The target is a Bacillaceae protein annotated as "group-specific protein", and the sequence shown may be only one domain of it. The binder is an antibody Fv.

Target: MFDVETLIAIRRRADELSYQCMNRKLANDPQELKMALDNICRALGTFAEVEIHRIRNENIAYDPQSYIKGRLAFAYKAMKTVPRDDSHTA

Starting design: VH: EVQLQQSGAELVRPGALVKLSCKASGFTFTSYHMHWVKQRPEQGLEWIGRINPRNGNTIYDPKFQGKASITADTSSNTAYLQLSSLTSEDTAVYYCARTLGEFYTNFLGYWGQGTSVTVSS VL: DIQMTQSPASLSVSVGETVTITCRASENIGYFLAWYQQKQGKSPQLLVYAADDLADGVPSRFSGSGSGTQYSLKINSLQSEDFGNYYCQHGLGKNLLTFGGGTKLEIK

Structure prediction before any mutation:
Amino acid sequence: MFDVETLIAIRRRADELSYQCMNRKLANDPQELKMALDNICRALGTFAEVEIHRIRNENIAYDPQSYIKGRLAFAYKAMKTVPRDDSHTA
Amino acid sequence: EVQLQQSGAELVRPGALVKLSCKASGFTFTSYHMHWVKQRPEQGLEWIGRINPRNGNTIYDPKFQGKASITADTSSNTAYLQLSSLTSEDTAVYYCARTLGEFYTNFLGYWGQGTSVTVSS
Amino acid sequence: DIQMTQSPASLSVSVGETVTITCRASENIGYFLAWYQQKQGKSPQLLVYAADDLADGVPSRFSGSGSGTQYSLKINSLQSEDFGNYYCQHGLGKNLLTFGGGTKLEIK
């Protein structure tokens, strides 16, 4: 179900999101940040669900990598609408 | 340039089996999911399923379980749709489609030209 | 499974008019929605993804909007090349996709 190359891509996208979050100005409209947080929480919850099924030796009825990637794509979309804080460029 | 070239039209008898192909070029084949979509004459779009060419993982709509088999050959950059036990309900145009990006796996950004399958007795 | 209800089923309008096509989902799909255009005898083409992002090369007279369970495609100042069929499609739900029933857009 999980493969290493896809998990590396997921980790890289999460690192990019973290960097953008810490180096962007907050918008006056918090709805985009709320959307990003919801998507990240749902991705994290899916990792936990997969681990629960693994520990219980149970199959999972969907593709968790695809689901997690989709959630990170929407979180990334939300973070791109937050204005850049140039005072924090590294 | 992203291109998806589908195989030619098929005229087949009921109960037969057909295998359709979708040859990809212009992108890294294993980085994107490939989807298959059915459209009966004068009807809407029905999603059949998809494959991740990197690991061969497939997901099907329940209506196509046992009817459709999706495979991919990374040496030829080709995805395949096999349809078994054909009936008149399988008469349709079949599209292959690549996802919009690596992370947007459920939006169909690029489409083949379609393959017409006619099941006739 | 998430059910998609698309309306209207058909629409007869004149060039230059503005139209809105709607798609309702049976549950919250969180902006995981796309719109496709299919002209007679052609393959579908992606117009809008992620509810409101325009695909490359799509004219700005097209726009998507919506959230939760209700989404819309708006076409301002219709052109003759815009007539055809339009489909919504959700891209969420544990790796399954569902298309709406379609909207036929005809010249009046």
């Amino acid at each position: 179900m999980f493969d290493v190359e896809t998990l590396i891509a997921i980790r890289r996208r999460a690192d990019e999101l973290s960097y953008q979050c810490m180096n962007r100005k907050l918008a006056n409209d918090p709805q985009e940040l709320k959307m990003a947080l919801d998507n990240i929480c749902r991705a994290l919850g899916t990792f936990a669900e997969v681990e629960i099924h693994r520990i219980r030796n149970e199959n999972i009825a969907y593709d968790p990598q695809s689901y997690i990637k989709g959630r990170l794509a929407f979180a990334y979309k939300a973070m791109k609408t937050v204005p850049r804080d140039d005072s924090h460029t590294a | 340039e992203v291109q998806l070239q589908q195989s030619g039209a098929e005229l087949v008898r009921p109960g037969a089996l057909v295998k359709l192909s979708c040859k990809a070029s212009g992108f890294t084949f294993t980085s994107y999911h490939m989807h298959w979509v059915k459209q009966r004459p004068e009807q809407g779009l029905e999603w059949i399923g998809r494959i991740n060419p990197r690991n061969g993982n497939t997901i099907y709509d329940p209506k196509f379980q046992g009817k459709a088999s999706i495979t991919a050959d990374t040496s030829s950059n080709t995805a395949y749709l096999q349809l078994s036990s054909l009936t008149s309900e399988d008469t349709a145009v079949y599209y292959c489609a690549r996802t919009l990006g690596e992370f947007y796996t459920n939006f169909l950004g690029y489409w083949g030209q379609g393959t017409s399958v006619t099941v006739s007795s | 499974d998430i059910q998609m209800t698309q309306s209207p089923a058909s629409l007869s309008v004149s060039v230059g008019e503005t139209v809105t096509i709607t798609c309702r989902a049976s549950e919250n799909i969180g902006y995981f929605l796309a719109w496709y255009q299919q002209k007679q005898g052609k393959s579908p083409q992606l117009l809008v993804y992620a509810a409101d992002d325009l695909a490359d090369g799509v004219p700005s007279r097209f726009s998507g909007s919506g959230s939760g369970t209700q989404y819309s495609l708006k076409i301002n100042s219709l052109q003759s090349e815009d007539f055809g069929n339009y489909y919504c499609q959700h891209g969420l739900g544990k790796n399954l996709l569902t298309f709406g029933g379609g909207t036929k857009l005809e010249i009046k």

The site is largely helical, taking in residues from Glu5 to Arg13 and from Gln65 to Lys77, along with Asn39, Thr46 and Glu49. Loops add Met1, Asp3, Tyr62 and Asp63. Antibody residues carry the prefix H: (heavy) or L: (light) and are numbered sequentially along each chain, while target residues have no prefix.

All structures and effects described here come from computer prediction, not measurement. Each round is compared with the parent sequence, the best design up to that point.

## Round 1: heavy position 104

The replacement H:Y104E, in CDR-H3, leaves the ranking essentially unchanged. Tyrosine lies against Ala73 and Phe74, whereas glutamate keeps only Ala73. The aromatic contact may be dispensable, or small gains elsewhere, such as H:His33 meeting Ser66, may offset its loss. The parent sequence is kept.

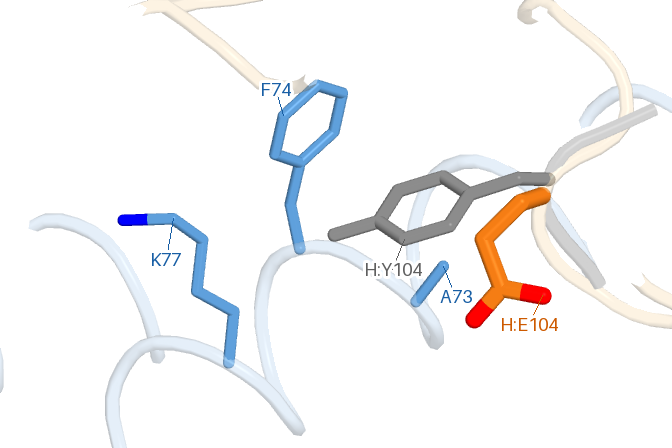
H:Y104E near Ala73, Phe74 and Lys77, with the old side chain gray, the new one orange and target residues blue. Each close-up shows one of several predicted models, with close polar atoms joined by dashes; a bond that most other predictions lack is treated as absent in the text.

## Round 2: heavy position 105

With H:T105I in CDR-H3, predicted binding is weaker. The threonine hydrogen-bonds to Ser66, which isoleucine, having no hydroxyl, can only rest against. H:His33 picks up a bond to Ser66, but H:Arg50 loses its salt bridge to Asp63. A small polar side chain seems to suit this spot, and threonine stays.

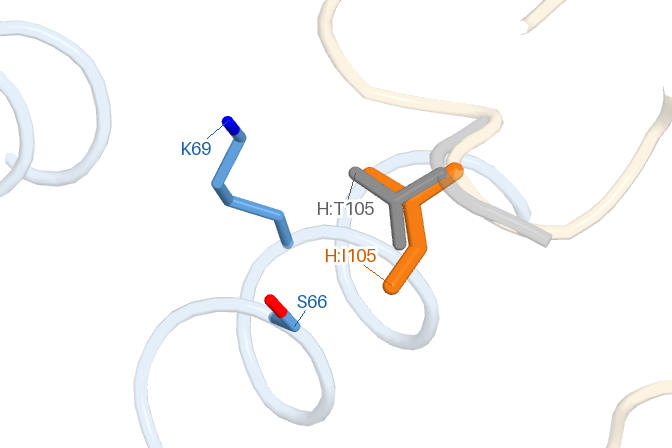
H:T105I beside Ser66 and Lys69.

## Round 3: heavy position 54

H:R54K, in CDR-H2, ranks about level with the parent sequence. Arginine lies against Asp3 and Glu5, and lysine forms a salt bridge with Glu5. Either positive side chain appears to complement this acidic patch. The replacement is not adopted.

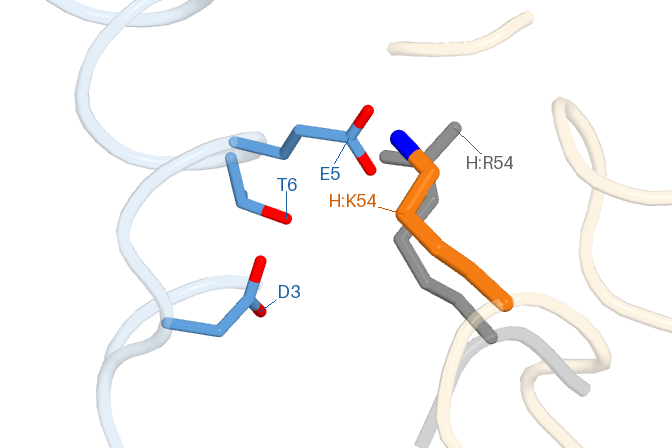
H:R54K with Asp3, Glu5 and Thr6.

## Round 4: light position 31

The design carrying L:Y31G in CDR-L1 ranks higher. Tyrosine contacts Met35 and Phe74, while glycine only grazes Phe74, and L:Leu92 also loses contact with Arg71. These losses do not explain the gain, though glycine may let the loop settle more comfortably. This becomes the parent sequence.

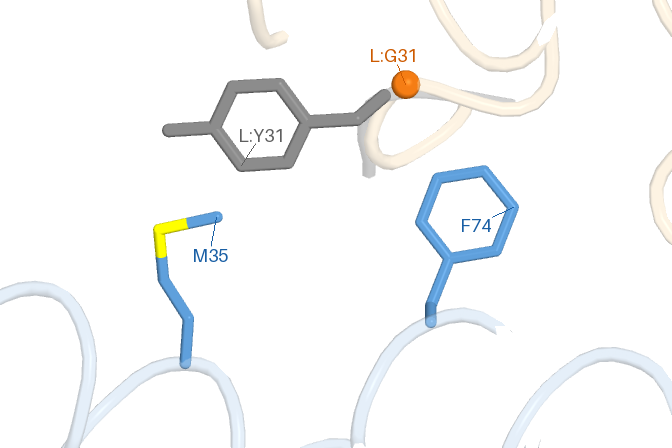
L:Y31G near Met35 and Phe74.

## Round 5: heavy position 50

H:R50Y, in CDR-H2, makes predicted binding stronger. The arginine's salt bridge to Asp63 gives way to a hydrogen bond and close packing with the same residue, and H:Asn55 comes against Asp3. A rigid ring bearing a hydroxyl may hold Asp63 better than a flexible charged chain does. The replacement is carried forward.

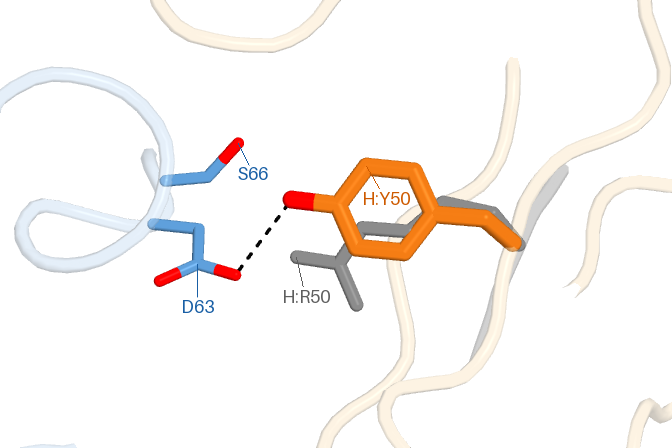
H:R50Y beside Asp63 and Ser66.

## Round 6: heavy position 103

After H:F103H in CDR-H3, the design ranks lower. Phenylalanine nestles among Ala9, Ile10, Leu72, Arg13 and Lys69, the last two offering long aliphatic stems. Histidine retains only Arg13, to which it hydrogen-bonds. The smaller, more polar ring probably gives up too much hydrophobic packing, and it is discarded.

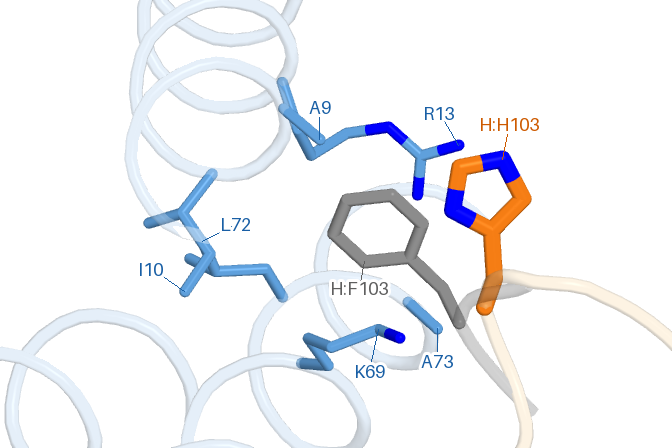
H:F103H among Ala9, Ile10, Arg13, Lys69, Leu72 and Ala73.

## Round 7: heavy positions 54, 99 and 103, light position 91

Together, H:R54K, H:T99S, H:F103W and L:G91V give stronger predicted binding. Tryptophan touches the same residues as phenylalanine and may fill the space more fully. H:Lys54 keeps the salt bridge to Glu5 that arginine makes in this parent sequence, but not its bond to Thr6. H:99 and L:91 make no stable target contact before or after, and L:Lys94 gains a hydrogen bond to Thr46.

H:R54K was neutral in round 3, but the credit cannot be assigned to any one replacement. All four enter the parent sequence.

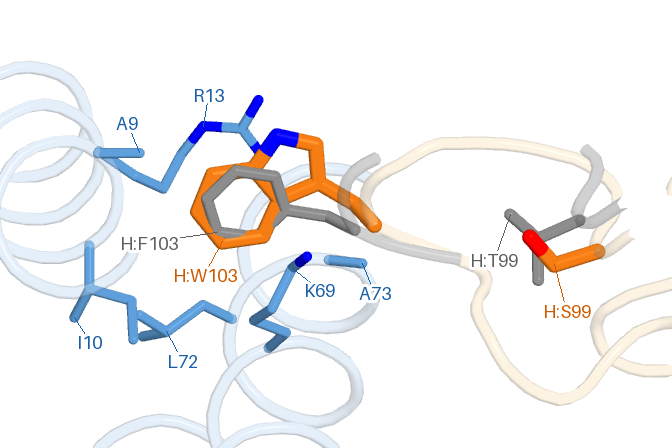
H:F103W and H:T99S, shown with Ala9, Ile10, Arg13, Lys69, Leu72 and Ala73.

## Round 8: heavy positions 59, 103 and 107, light position 92

The combination of H:I59K, H:W103I, H:F107Y and L:L92F ranks much lower. In the parent sequence, H:Ile59 rests on Tyr62 and Asp63, H:Trp103 sits in its pocket, H:Phe107 meets Phe74, and L:Leu92 meets Tyr67. The variant has no reliably modelled binding position, so its contacts cannot be read. Losing the large ring at H:103 is one plausible cause among several. None of the set is kept.

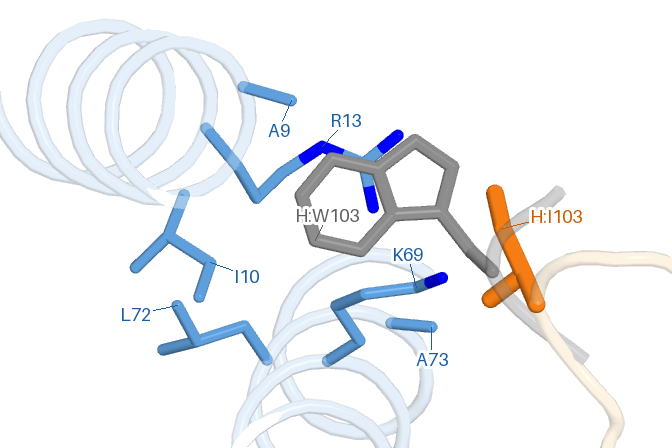
H:W103I, shown with Ala9, Ile10, Arg13, Lys69, Leu72 and Ala73.

## Round 9: heavy position 105, light positions 32, 53 and 93

With H:T105F, L:F32Y, L:D53E and L:G93H, predicted binding is far weaker. H:Phe105 cannot make threonine's hydrogen bond to Ser66. L:Tyr32 adds bonds to Asn39 and Arg71 but leaves Gly70, L:Glu53 preserves the salt bridge to Lys77, and L:His93 lacks even glycine's faint contacts with Tyr62 and Tyr67. Round 2 makes H:105 a suspect, although it is not isolated here. The parent sequence stands.

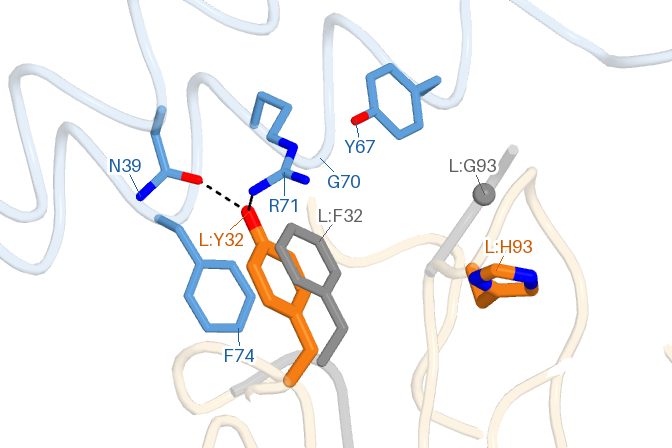
L:F32Y and L:G93H, shown with Asn39, Tyr67, Gly70, Arg71 and Phe74.

## Round 10: heavy positions 50 and 57, light positions 31 and 32

Making H:Y50H, H:N57S, L:G31A and L:F32W together ranks the design far lower. H:His50 still hydrogen-bonds to Asp63 but lacks tyrosine's packing. H:Ser57 loses asparagine's bond to the Met1 backbone, and H:Asn55 lets go of Asp3. L:Ala31, like glycine, only brushes Phe74, while L:Trp32 adds Tyr67 to phenylalanine's contacts. A looser grip by CDR-H2 may contribute to the drop. The set is rejected.

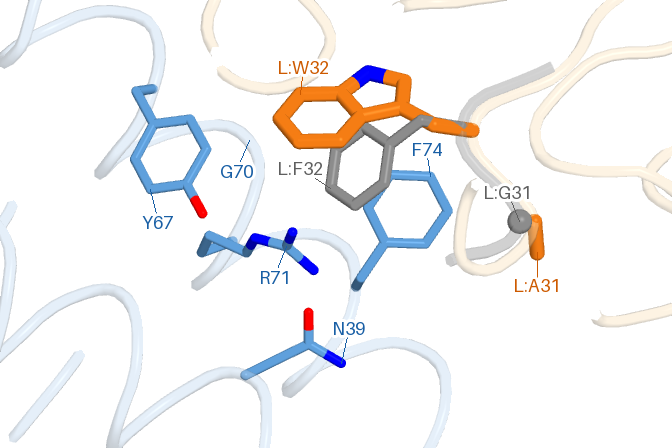
L:F32W and L:G31A, shown with Asn39, Tyr67, Gly70, Arg71 and Phe74.

## Round 11: heavy position 106

H:N106D, in CDR-H3, weakens predicted binding. Both side chains have only marginal contact with Ser66, so direct contacts explain little. The added charge may disturb the neighboring loops, since L:Lys94 loses its bond to Thr46. Asparagine is retained.

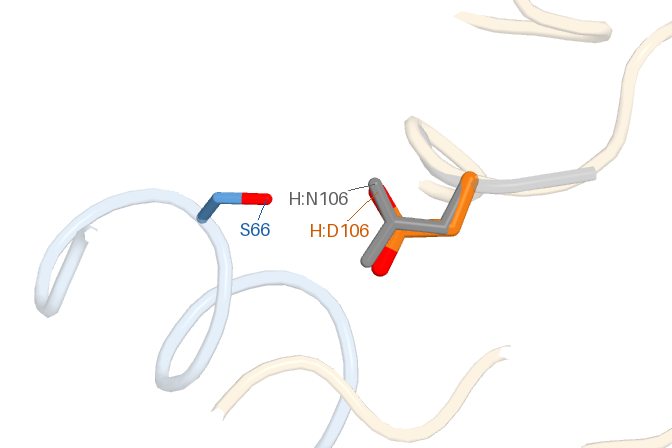
H:N106D near Ser66.

## Round 12: heavy positions 50 and 103, light positions 31 and 91

A design with H:Y50R, H:W103F, L:G31Y and L:V91A ranks far below the parent sequence. The first three restore starting residues. H:Arg50 now scarcely reaches Asp63, H:Phe103 misses Leu72, and L:Tyr31 returns to Met35 and Phe74. L:Ala91, like valine, has no lasting target contact. The result agrees with rounds 4 and 5 without separating the four effects, and none is adopted.

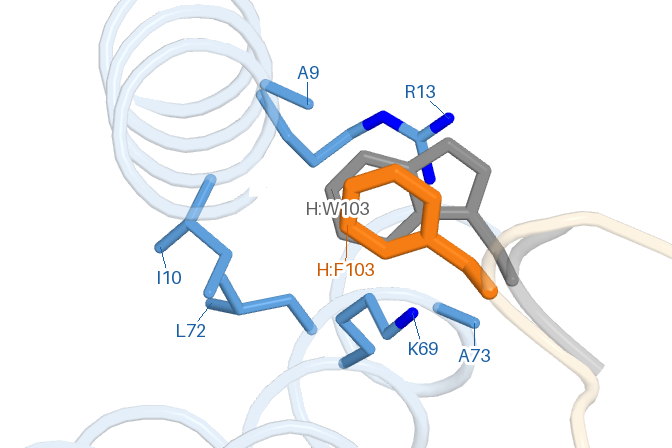
H:W103F among Ala9, Ile10, Arg13, Lys69, Leu72 and Ala73.

## Round 13: light position 50

Predicted binding is much weaker with L:A50D in CDR-L2. Alanine fits against Phe74 and Lys77. Aspartate still touches Phe74 and forms a salt bridge with Lys77, but H:Tyr104 and H:Phe107 both lose Phe74. A carboxylate probably disrupts this hydrophobic cluster while adding little at a lysine already paired with L:Asp52 and L:Asp53. Alanine stays.

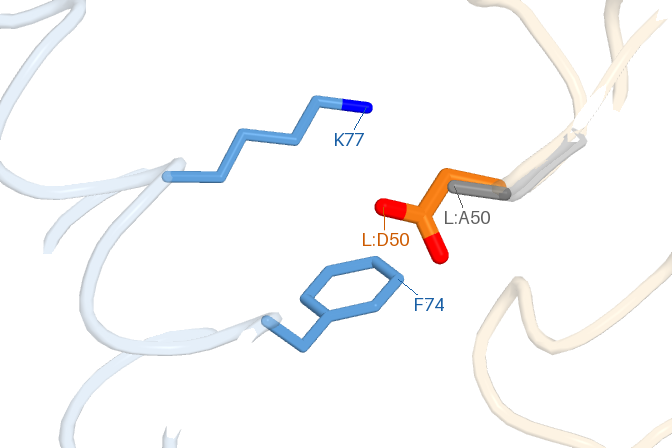
L:A50D beside Phe74 and Lys77.

## Round 14: heavy positions 54, 57 and 104, light position 31

The set H:K54N, H:N57Y, H:Y104I and L:G31M ranks much lower. H:Asn54 has no charge to sustain the salt bridge with Glu5. H:Tyr57 trades the bond to the Met1 backbone for one to the Tyr62 backbone and leans on Asp63. H:Ile104 leaves Phe74 and hardly reaches Ala73, while L:Met31 moves against Phe74. The weakened hold on the target's N-terminus may matter, but no single cause is established. The parent sequence is unchanged.

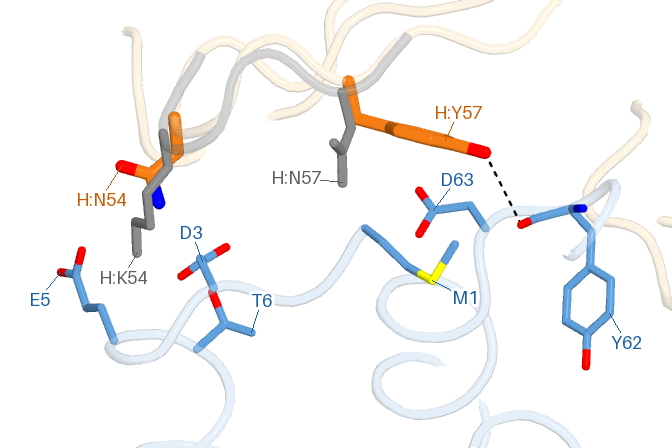
H:K54N and H:N57Y, shown with Met1, Asp3, Glu5, Thr6, Tyr62 and Asp63.

## Round 15: heavy position 50

Under H:Y50G, predicted binding is weaker. Glycine supplies neither the hydrogen bond nor the packing against Asp63, and H:Asn55 loses its bond to Asp3. This suggests that tyrosine contributes in its own right, beyond displacing arginine, and it is kept.

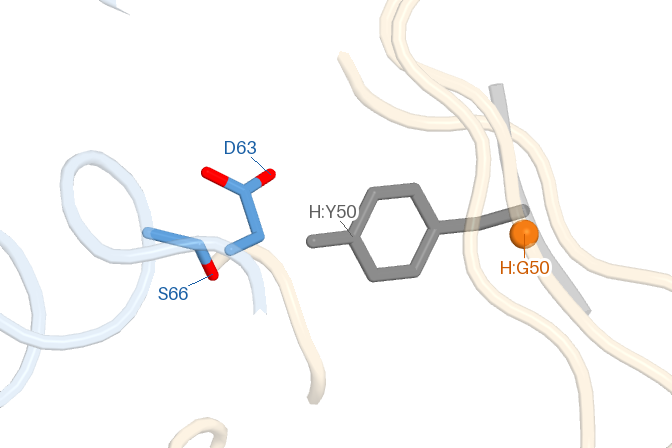
H:Y50G near Asp63 and Ser66.

## The final design

The best design is the one from round 7, carrying H:R50Y, H:R54K, H:T99S, H:F103W, L:Y31G and L:G91V. It ranks far higher than the start, and its interface is predicted with confidence.

Final design: VH: EVQLQQSGAELVRPGALVKLSCKASGFTFTSYHMHWVKQRPEQGLEWIGYINPKNGNTIYDPKFQGKASITADTSSNTAYLQLSSLTSEDTAVYYCARSLGEWYTNFLGYWGQGTSVTVSS VL: DIQMTQSPASLSVSVGETVTITCRASENIGGFLAWYQQKQGKSPQLLVYAADDLADGVPSRFSGSGSGTQYSLKINSLQSEDFGNYYCQHVLGKNLLTFGGGTKLEIK

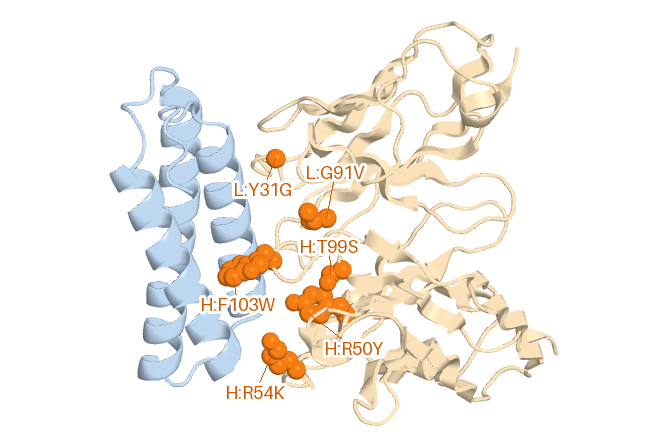
The whole final complex, with the target pale blue, the binder pale orange and side chains that differ from the start as orange spheres.

## What this target wants

The predictions favor a large hydrophobic aromatic at H:103, set among Ala9, Ile10, Arg13, Lys69 and Leu72. They favor tyrosine at H:50 to both bond with and cover Asp63, and threonine at H:105 to bond with Ser66. Near the acidic N-terminus, either lysine or arginine serves at H:54, supported in the final model by H:Asn55 and H:Asn57.

Around Phe74, the favored arrangement has small residues, glycine at L:31 and alanine at L:50, alongside the rings of L:Phe32 and H:Phe107. H:104 appears more tolerant. Salt bridges from L:Asp52 and L:Asp53 to Lys77, and from L:Lys94 to Glu49, complete the modelled interface, although their importance is not tested individually.

The predictions argue against histidine at H:103, a hydrophobic replacement at H:105, arginine or glycine at H:50, tyrosine at L:31, and aspartate at L:50 or H:106. On this surface, they do not favor a new hydrogen bond or salt bridge bought at the cost of hydrophobic packing in the H:103 pocket or of the wider cluster around Phe74.